Designing a minibinder for a PadR-like regulator

The target is a PadR-like family transcriptional regulator from Pseudonocardia, or possibly one domain of it. The binding site centres on two of its loops and the helices and strands beside them.

Target sequence: MVYLDQYHSLVPASMLDNPAITSLLGLLVERPLHLYALSKELPRRLDASGLPTGRGSLRNLLVRLHDIGWIELVRPDATDDVATYRTTREGVDELRKRVRSQVEDTSPDHDHFIQAIAYIGLFEAQEACLLLGRRRERLATHLADVTREHARALDGGQPWTHLAEVDYTLSQTAAAIAWLDRTIDRLRS

Starting minibinder, 63 residues: MYENLTEAERQVNIVSARHEIRVIRYALRRAANGEDDLDKYRIEQLKWWLRQFQKKLAELLAA

Here is the predicted structure of the unmutated complex.
Amino acid sequence: MVYLDQYHSLVPASMLDNPAITSLLGLLVERPLHLYALSKELPRRLDASGLPTGRGSLRNLLVRLHDIGWIELVRPDATDDVATYRTTREGVDELRKRVRSQVEDTSPDHDHFIQAIAYIGLFEAQEACLLLGRRRERLATHLADVTREHARALDGGQPWTHLAEVDYTLSQTAAAIAWLDRTIDRLRS
Amino acid sequence: MYENLTEAERQVNIVSARHEIRVIRYALRRAANGEDDLDKYRIEQLKWWLRQFQKKLAELLAA
């Protein structure tokens, strides 16, 4: 059956693996949009990198998302015949899965937090706190490890200017943790 | 905020804003009638966008 799925979905899974699909599904949860409106809105979102901005490539993606059932056409009382899409129930389920994964994933090559956090409102406060807490824990572990390594390098005689990228990373990670702490507190209050 | 638009650009934006309002009102009406099962989050998003496009349309018509 693996080969049957391969033949029916010959546009590769890599197109569906695009992490920025979170932003596309999220926009269509916010409101119904047609291709042209979507092509204007996607580039305006924070961390929209990785999605096609050309209408031809975007149309191909929309056709695929429609074929797999994550988006659907809407028949509004509109006076034109331009196709308008919205995210289906199955598409919202997929969006939730992507947001959960992207909130928790702190890997430098896979950090898509900004687009994922835009849709944290899909979750009840209790689950949002759990997701943010998991990210916070991973960042805190990383911060502790890098802090120890940085201190060792300085104690070993490395000039601080040779470690500037580490120092910057520590500051950025600490700021991220502080934001998570404040946000978890807001969600609990 | 739309003072820099040509009259043609202004009319395109008016038509676009009216279309967005129509689509959103249709979606909200279907939810209110029980024809679509939209959750609270999606309904609040639609209401927020409706307010934004109504404000935009008013500003375009006043310019």

Every structure and outcome here is a computational prediction, and none comes from an assay. The binder lays two helices across the target's Val29 to Pro32 stretch and its Arg75 to Asp77 loop. Each variant is made from, and compared with, the best design so far, called the parent sequence.

Binder Arg42, in helix 2, rests against target Val29 and hydrogen bonds to the backbone of Thr87. Does R42T outperform the parent sequence? Prediction: no, it underperforms. No reliable binding pose emerges, perhaps because threonine is too short to reach across this site.

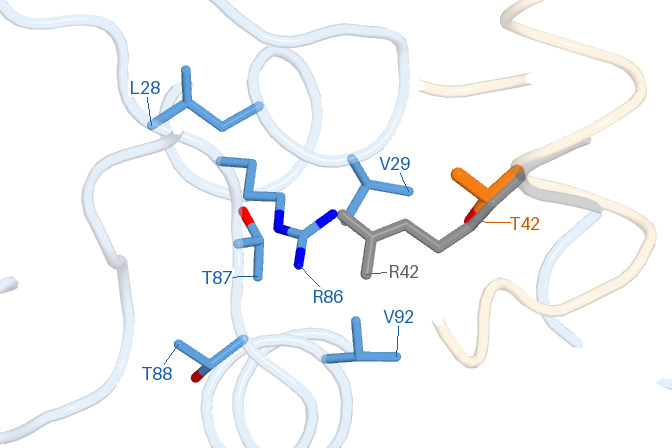
R42T overlaid on the parent's pose near target Val29 and Thr87, with the old side chain gray, the new one orange and target residues blue. In every panel, a dashed line is a polar contact in that particular model; the description keeps to bonds found in a majority of the models.

Binder Tyr26, in helix 1, lies along target Arg75, Pro76 and Asp77, hydrogen bonding to the Arg75 backbone. Is Y26R expected to increase affinity? Prediction: no, a decrease is expected. The binder's placement is uncertain. A flexible, charged chain probably covers this loop less well than a flat ring.

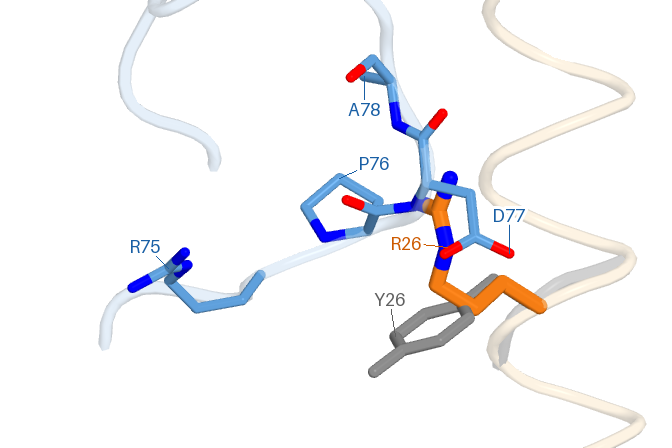
Y26R overlaid on the parent's pose near target Arg75, Pro76 and Asp77.

In helix 1, binder Glu20 forms a salt bridge with target Arg31, and binder Arg22 touches target Asp77. Should E20D+R22K improve the binder? Prediction: no, expect a decline. There is no dependable pose. Both edits keep the charge but shorten the reach, and either could be responsible.

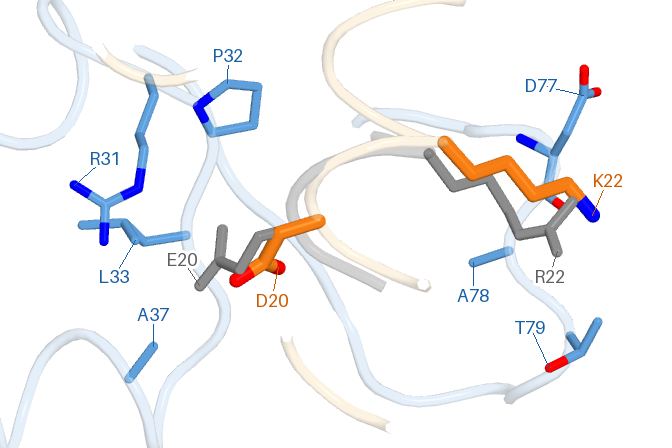
E20D+R22K overlaid on the parent's pose near target Arg31 and Asp77.

Binder Gln45, in helix 2, sits against target Glu30. Does Q45S outperform the parent sequence? Prediction: yes, it does. Serine keeps that contact and adds a hydrogen bond to the Glu30 backbone, which may outweigh binder Arg22 and Arg29 losing touch with target Asp77. Q45S is carried forward.

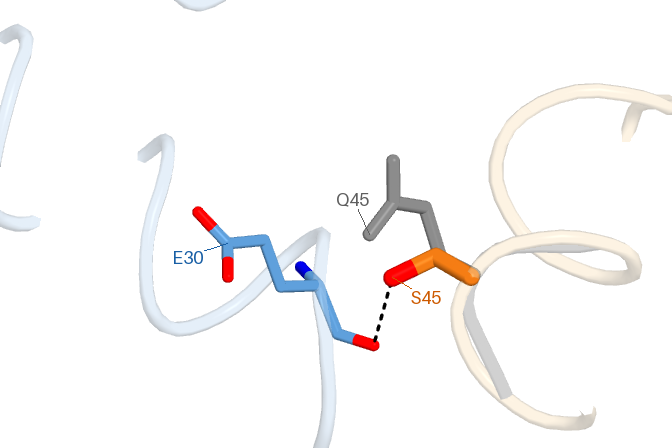
Q45S beside target Glu30.

Binder Ser45 now holds the backbone of target Glu30. Is S45D expected to increase affinity? Prediction: no, a large decrease is expected. The binder cannot be placed reliably. Aspartate lacks serine's hydroxyl donor, and its charge probably repels Glu30.

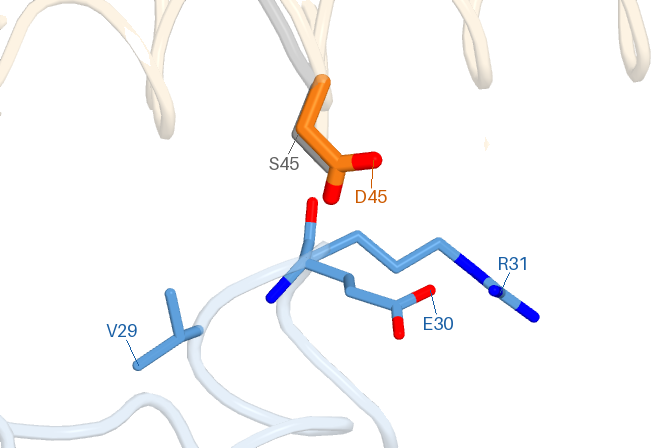
S45D overlaid on the parent's pose near target Val29, Glu30 and Arg31.

In helix 1, binder Asn13 has no steady partner, while Tyr26 now leans on target Val74 and Pro76. Should N13E+Y26F improve the binder? Prediction: yes, improvement is expected. Phe26 touches target Val74, Arg75 and Pro76, and Glu13 makes no lasting contact. The less polar ring may fit the loop better, but neither edit is tested alone. Both join the parent sequence.

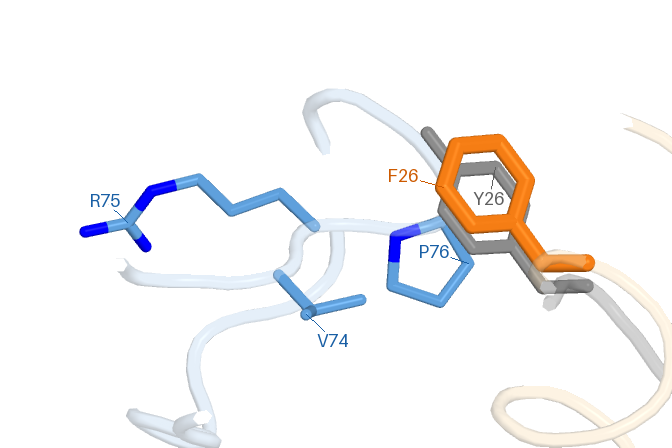
Y26F beside target Val74, Arg75 and Pro76.

Binder Arg42 still meets target Val29 and Thr87, close to the like charge of target Arg86. Does R42T outperform this newer parent sequence? Prediction: no, it falls far behind. Threonine touches Val29 and bonds to its backbone but loses Thr87, again suggesting too little reach.

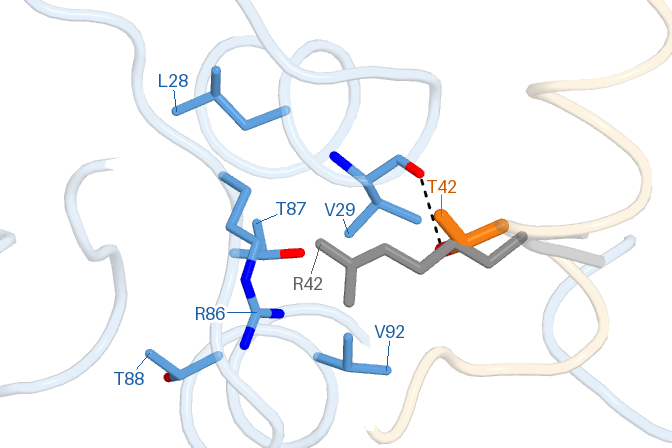
R42T among target Val29, Arg86 and Thr87.

Binder Glu20 pairs with target Arg31. Is E20D alone expected to increase affinity? Prediction: no, a large decrease is expected. Aspartate keeps the salt bridge, so the contacts do not explain the drop, though a shorter chain might strain the fit.

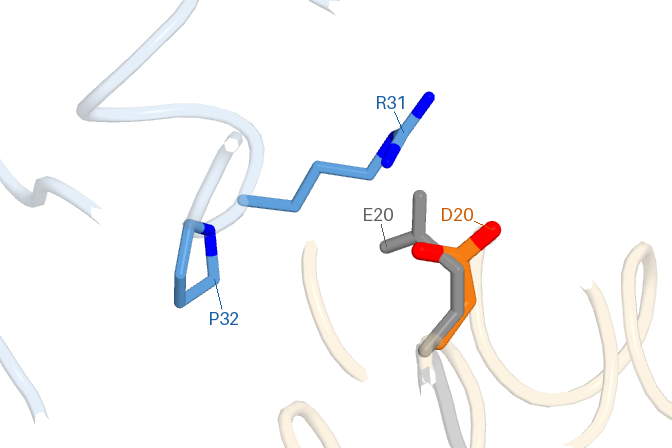
E20D beside target Arg31 and Pro32.

Binder His19, in helix 1, hydrogen bonds to target Asp80 and touches Val82, while binder Ser45 holds target Glu30. Should H19R+S45D improve the binder? Prediction: no, expect a steep decline. The pose is unresolved. S45D is very costly by itself, so this says little about H19R.

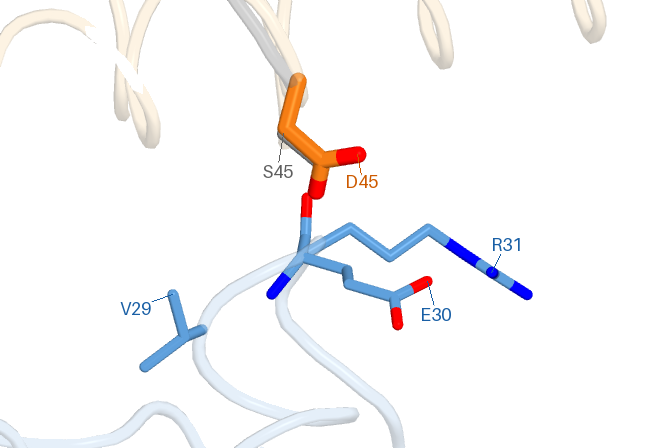
S45D overlaid on the parent's pose beside target Val29, Glu30 and Arg31.

Binder Leu38, in the loop between the helices, only grazes target Arg86. Does L38M outperform the parent sequence? Prediction: no, it underperforms by a wide margin. Methionine grazes Arg86 too, leaving the loss unexplained by contacts.

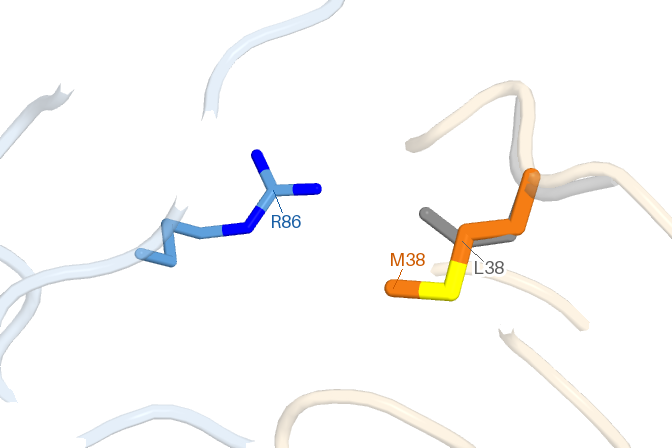
L38M near target Arg86.

Binder Phe53, in helix 2, rests on target Arg31. Is F53Y expected to increase affinity? Prediction: yes, an increase is expected. Tyrosine hydrogen bonds to Arg31, its hydroxyl plausibly suiting arginine's polar tip. Helix 1 changes too: binder Glu13, Ser16 and His19 gain hydrogen bonds to target Tyr36, His34 and Thr84, respectively. Binder His19 loses its bond to target Asp80, and Glu20 its salt bridge to target Arg31. F53Y is carried forward.

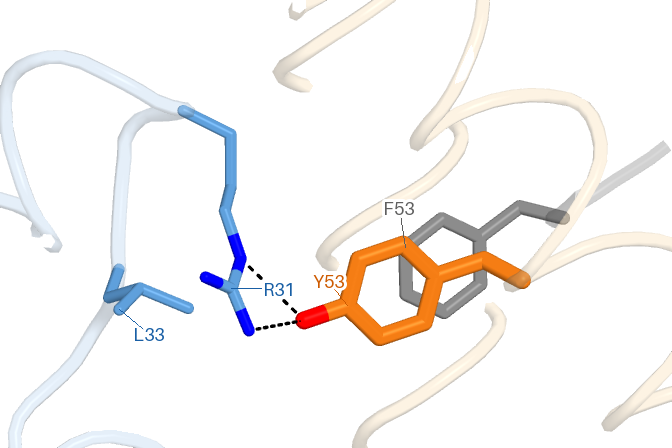
F53Y beside target Arg31 and Leu33.

Binder Ser16 hydrogen bonds to target His34 and lies against Tyr36. Should S16N improve the binder? Prediction: no, expect no meaningful change. Asparagine only brushes both. Binder Glu13 loses its bond to target Tyr36 and Glu20 its contact with target Leu33, while binder His19 moves its bond from target Thr84 to Asp80. The rearrangement may partly compensate. Ser16 stays.

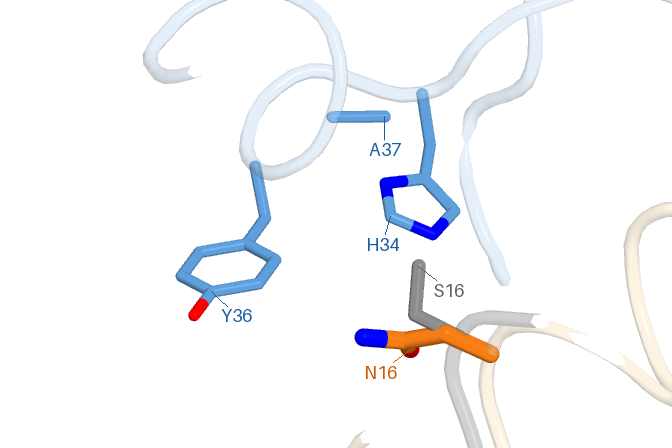
S16N beside target His34, Tyr36 and Ala37.

Binder Glu20 now touches target Leu33 and hydrogen bonds to the His34 backbone. Does E20Q outperform the parent sequence? Prediction: no, it does far worse. No convincing pose is found. Glutamine keeps the length and aspartate keeps the charge, so this position appears to need both.

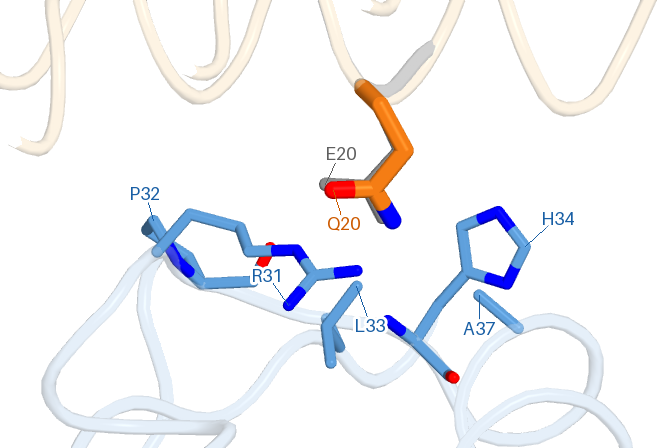
E20Q overlaid on the parent's pose near target Arg31, Leu33 and His34.

Binder Trp49, in helix 2, covers target Glu30 and Arg31 and hydrogen bonds to Glu30. Is W49Y expected to increase affinity? Prediction: no, little change is expected. Tyrosine covers the same pair and hydrogen bonds to both, as well as to target Arg45. Either polar aromatic seems to serve, and Trp49 stays.

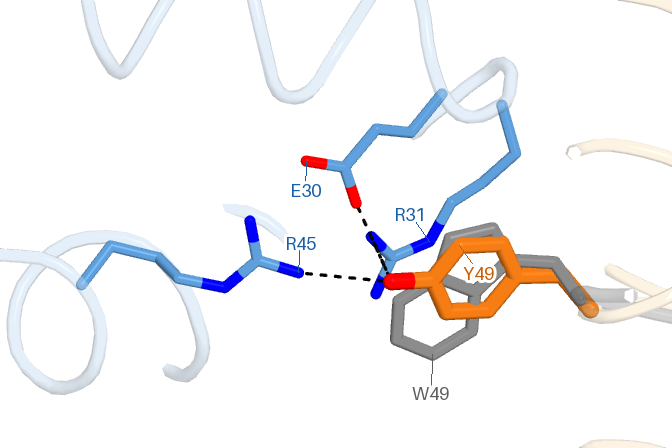
W49Y beside target Glu30, Arg31 and Arg45.

Binder Leu38 makes only glancing contact with target Arg86. Should L38H improve the binder? Prediction: no, expect much the same performance. Histidine has no steady target partner, suggesting that this contact is dispensable. Leu38 stays.

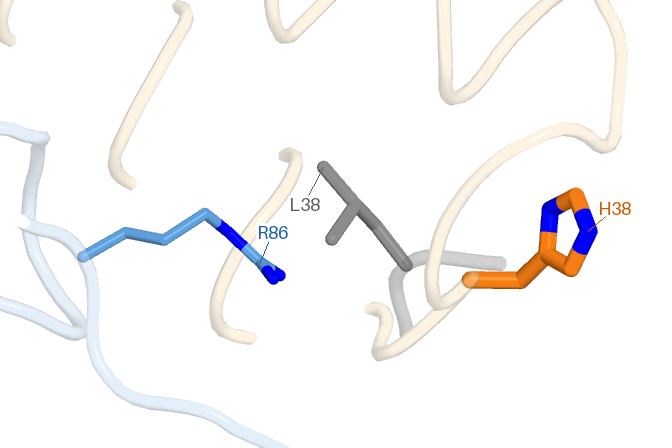
L38H near target Arg86.

The ring of binder Trp49 spans target Glu30 and Arg31. Does W49E outperform the parent sequence? Prediction: no, it falls far short. The binding pose is uncertain. Glutamate probably sacrifices the broad packing surface while bringing a like charge toward Glu30.

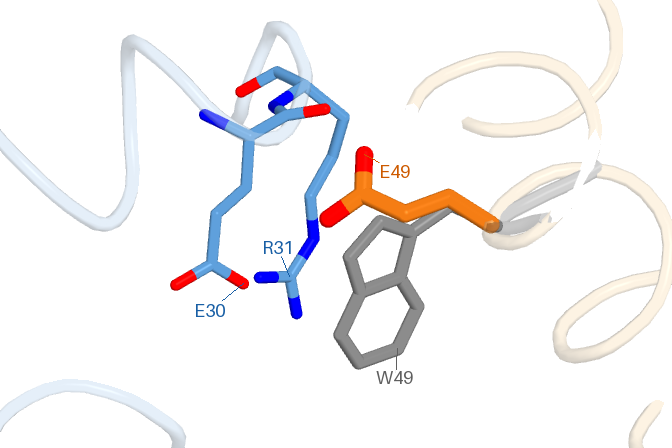
W49E overlaid on the parent's pose near target Glu30 and Arg31.

Binder Arg42 contacts target Val29 and Thr87 near the positive Arg86. Is R42E expected to increase affinity? Prediction: no, a large decrease is expected. No trustworthy pose results. Despite possible attraction to Arg86, a carboxylate may be poorly suited to the nonpolar side chains and backbone carbonyls nearby.

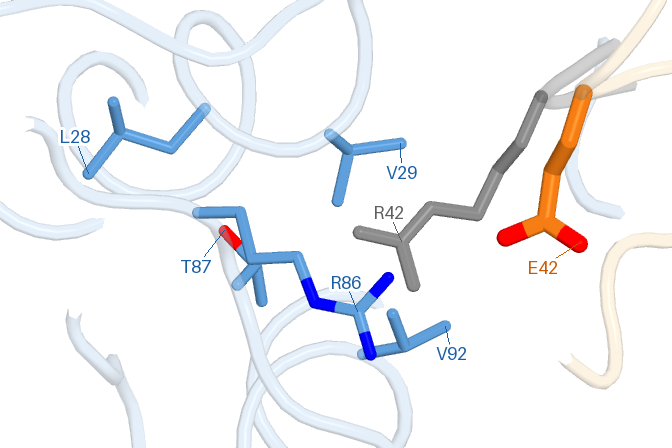
R42E overlaid on the parent's pose near target Val29, Arg86 and Thr87.

Binder Arg42 stretches past target Val29 to the Thr87 backbone. Should R42M improve the binder? Prediction: no, expect no meaningful change. Methionine settles against target Val92 instead, and binder Glu20 gains packing with target His34. A long nonpolar chain can apparently stand in for arginine without its charge or hydrogen bond. Arg42 stays.

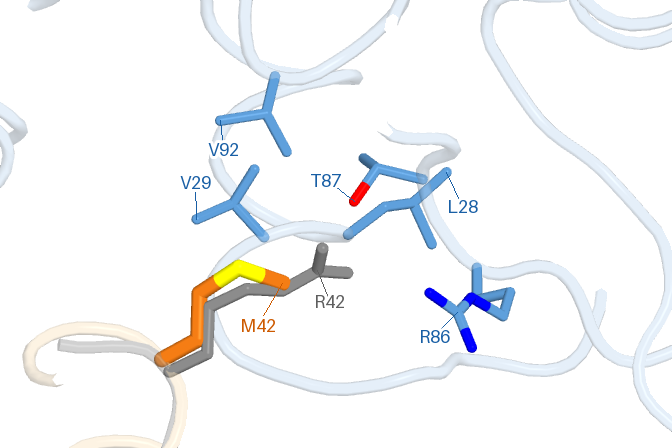
R42M among target Val29, Thr87 and Val92.

The best design overall is N13E+Y26F+Q45S+F53Y. It is predicted to bind far better than the start, with a confidently modelled interface.

Final sequence: MYENLTEAERQVEIVSARHEIRVIRFALRRAANGEDDLDKYRIESLKWWLRQYQKKLAELLAA

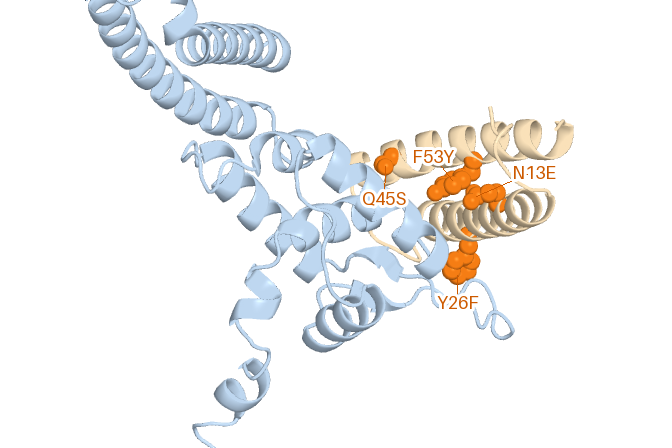
The final complex, with the target pale blue, the binder pale orange and side chains that differ from the start as orange spheres.

On binder helix 2, the predictions favor surrounding target Glu30 and Arg31 with uncharged hydrogen-bonding groups: a small serine at 45, tryptophan or tyrosine at 49, and tyrosine at 53. Position 42 does best with a long side chain, either arginine or methionine.

On helix 1, they favor glutamate at 20, near target Leu33 and His34, and an aromatic ring at 26 against target Val74 to Pro76. Phe26 is supported only together with Glu13, which in the final model meets target Tyr36 and Lys40. Position 16 accepts serine or asparagine. Binder Asp36 and Asp39 pair with target Arg86 and Arg96, and binder Tyr41 lies against target Val29, Gly121 and Leu122, though no variant tests these three positions.

The predictions argue against acidic residues at binder positions 42, 45 and 49, threonine at 42, arginine at 26 and, for unclear reasons, methionine at 38. At position 20, they disfavor even glutamate's closest relatives, aspartate and glutamine.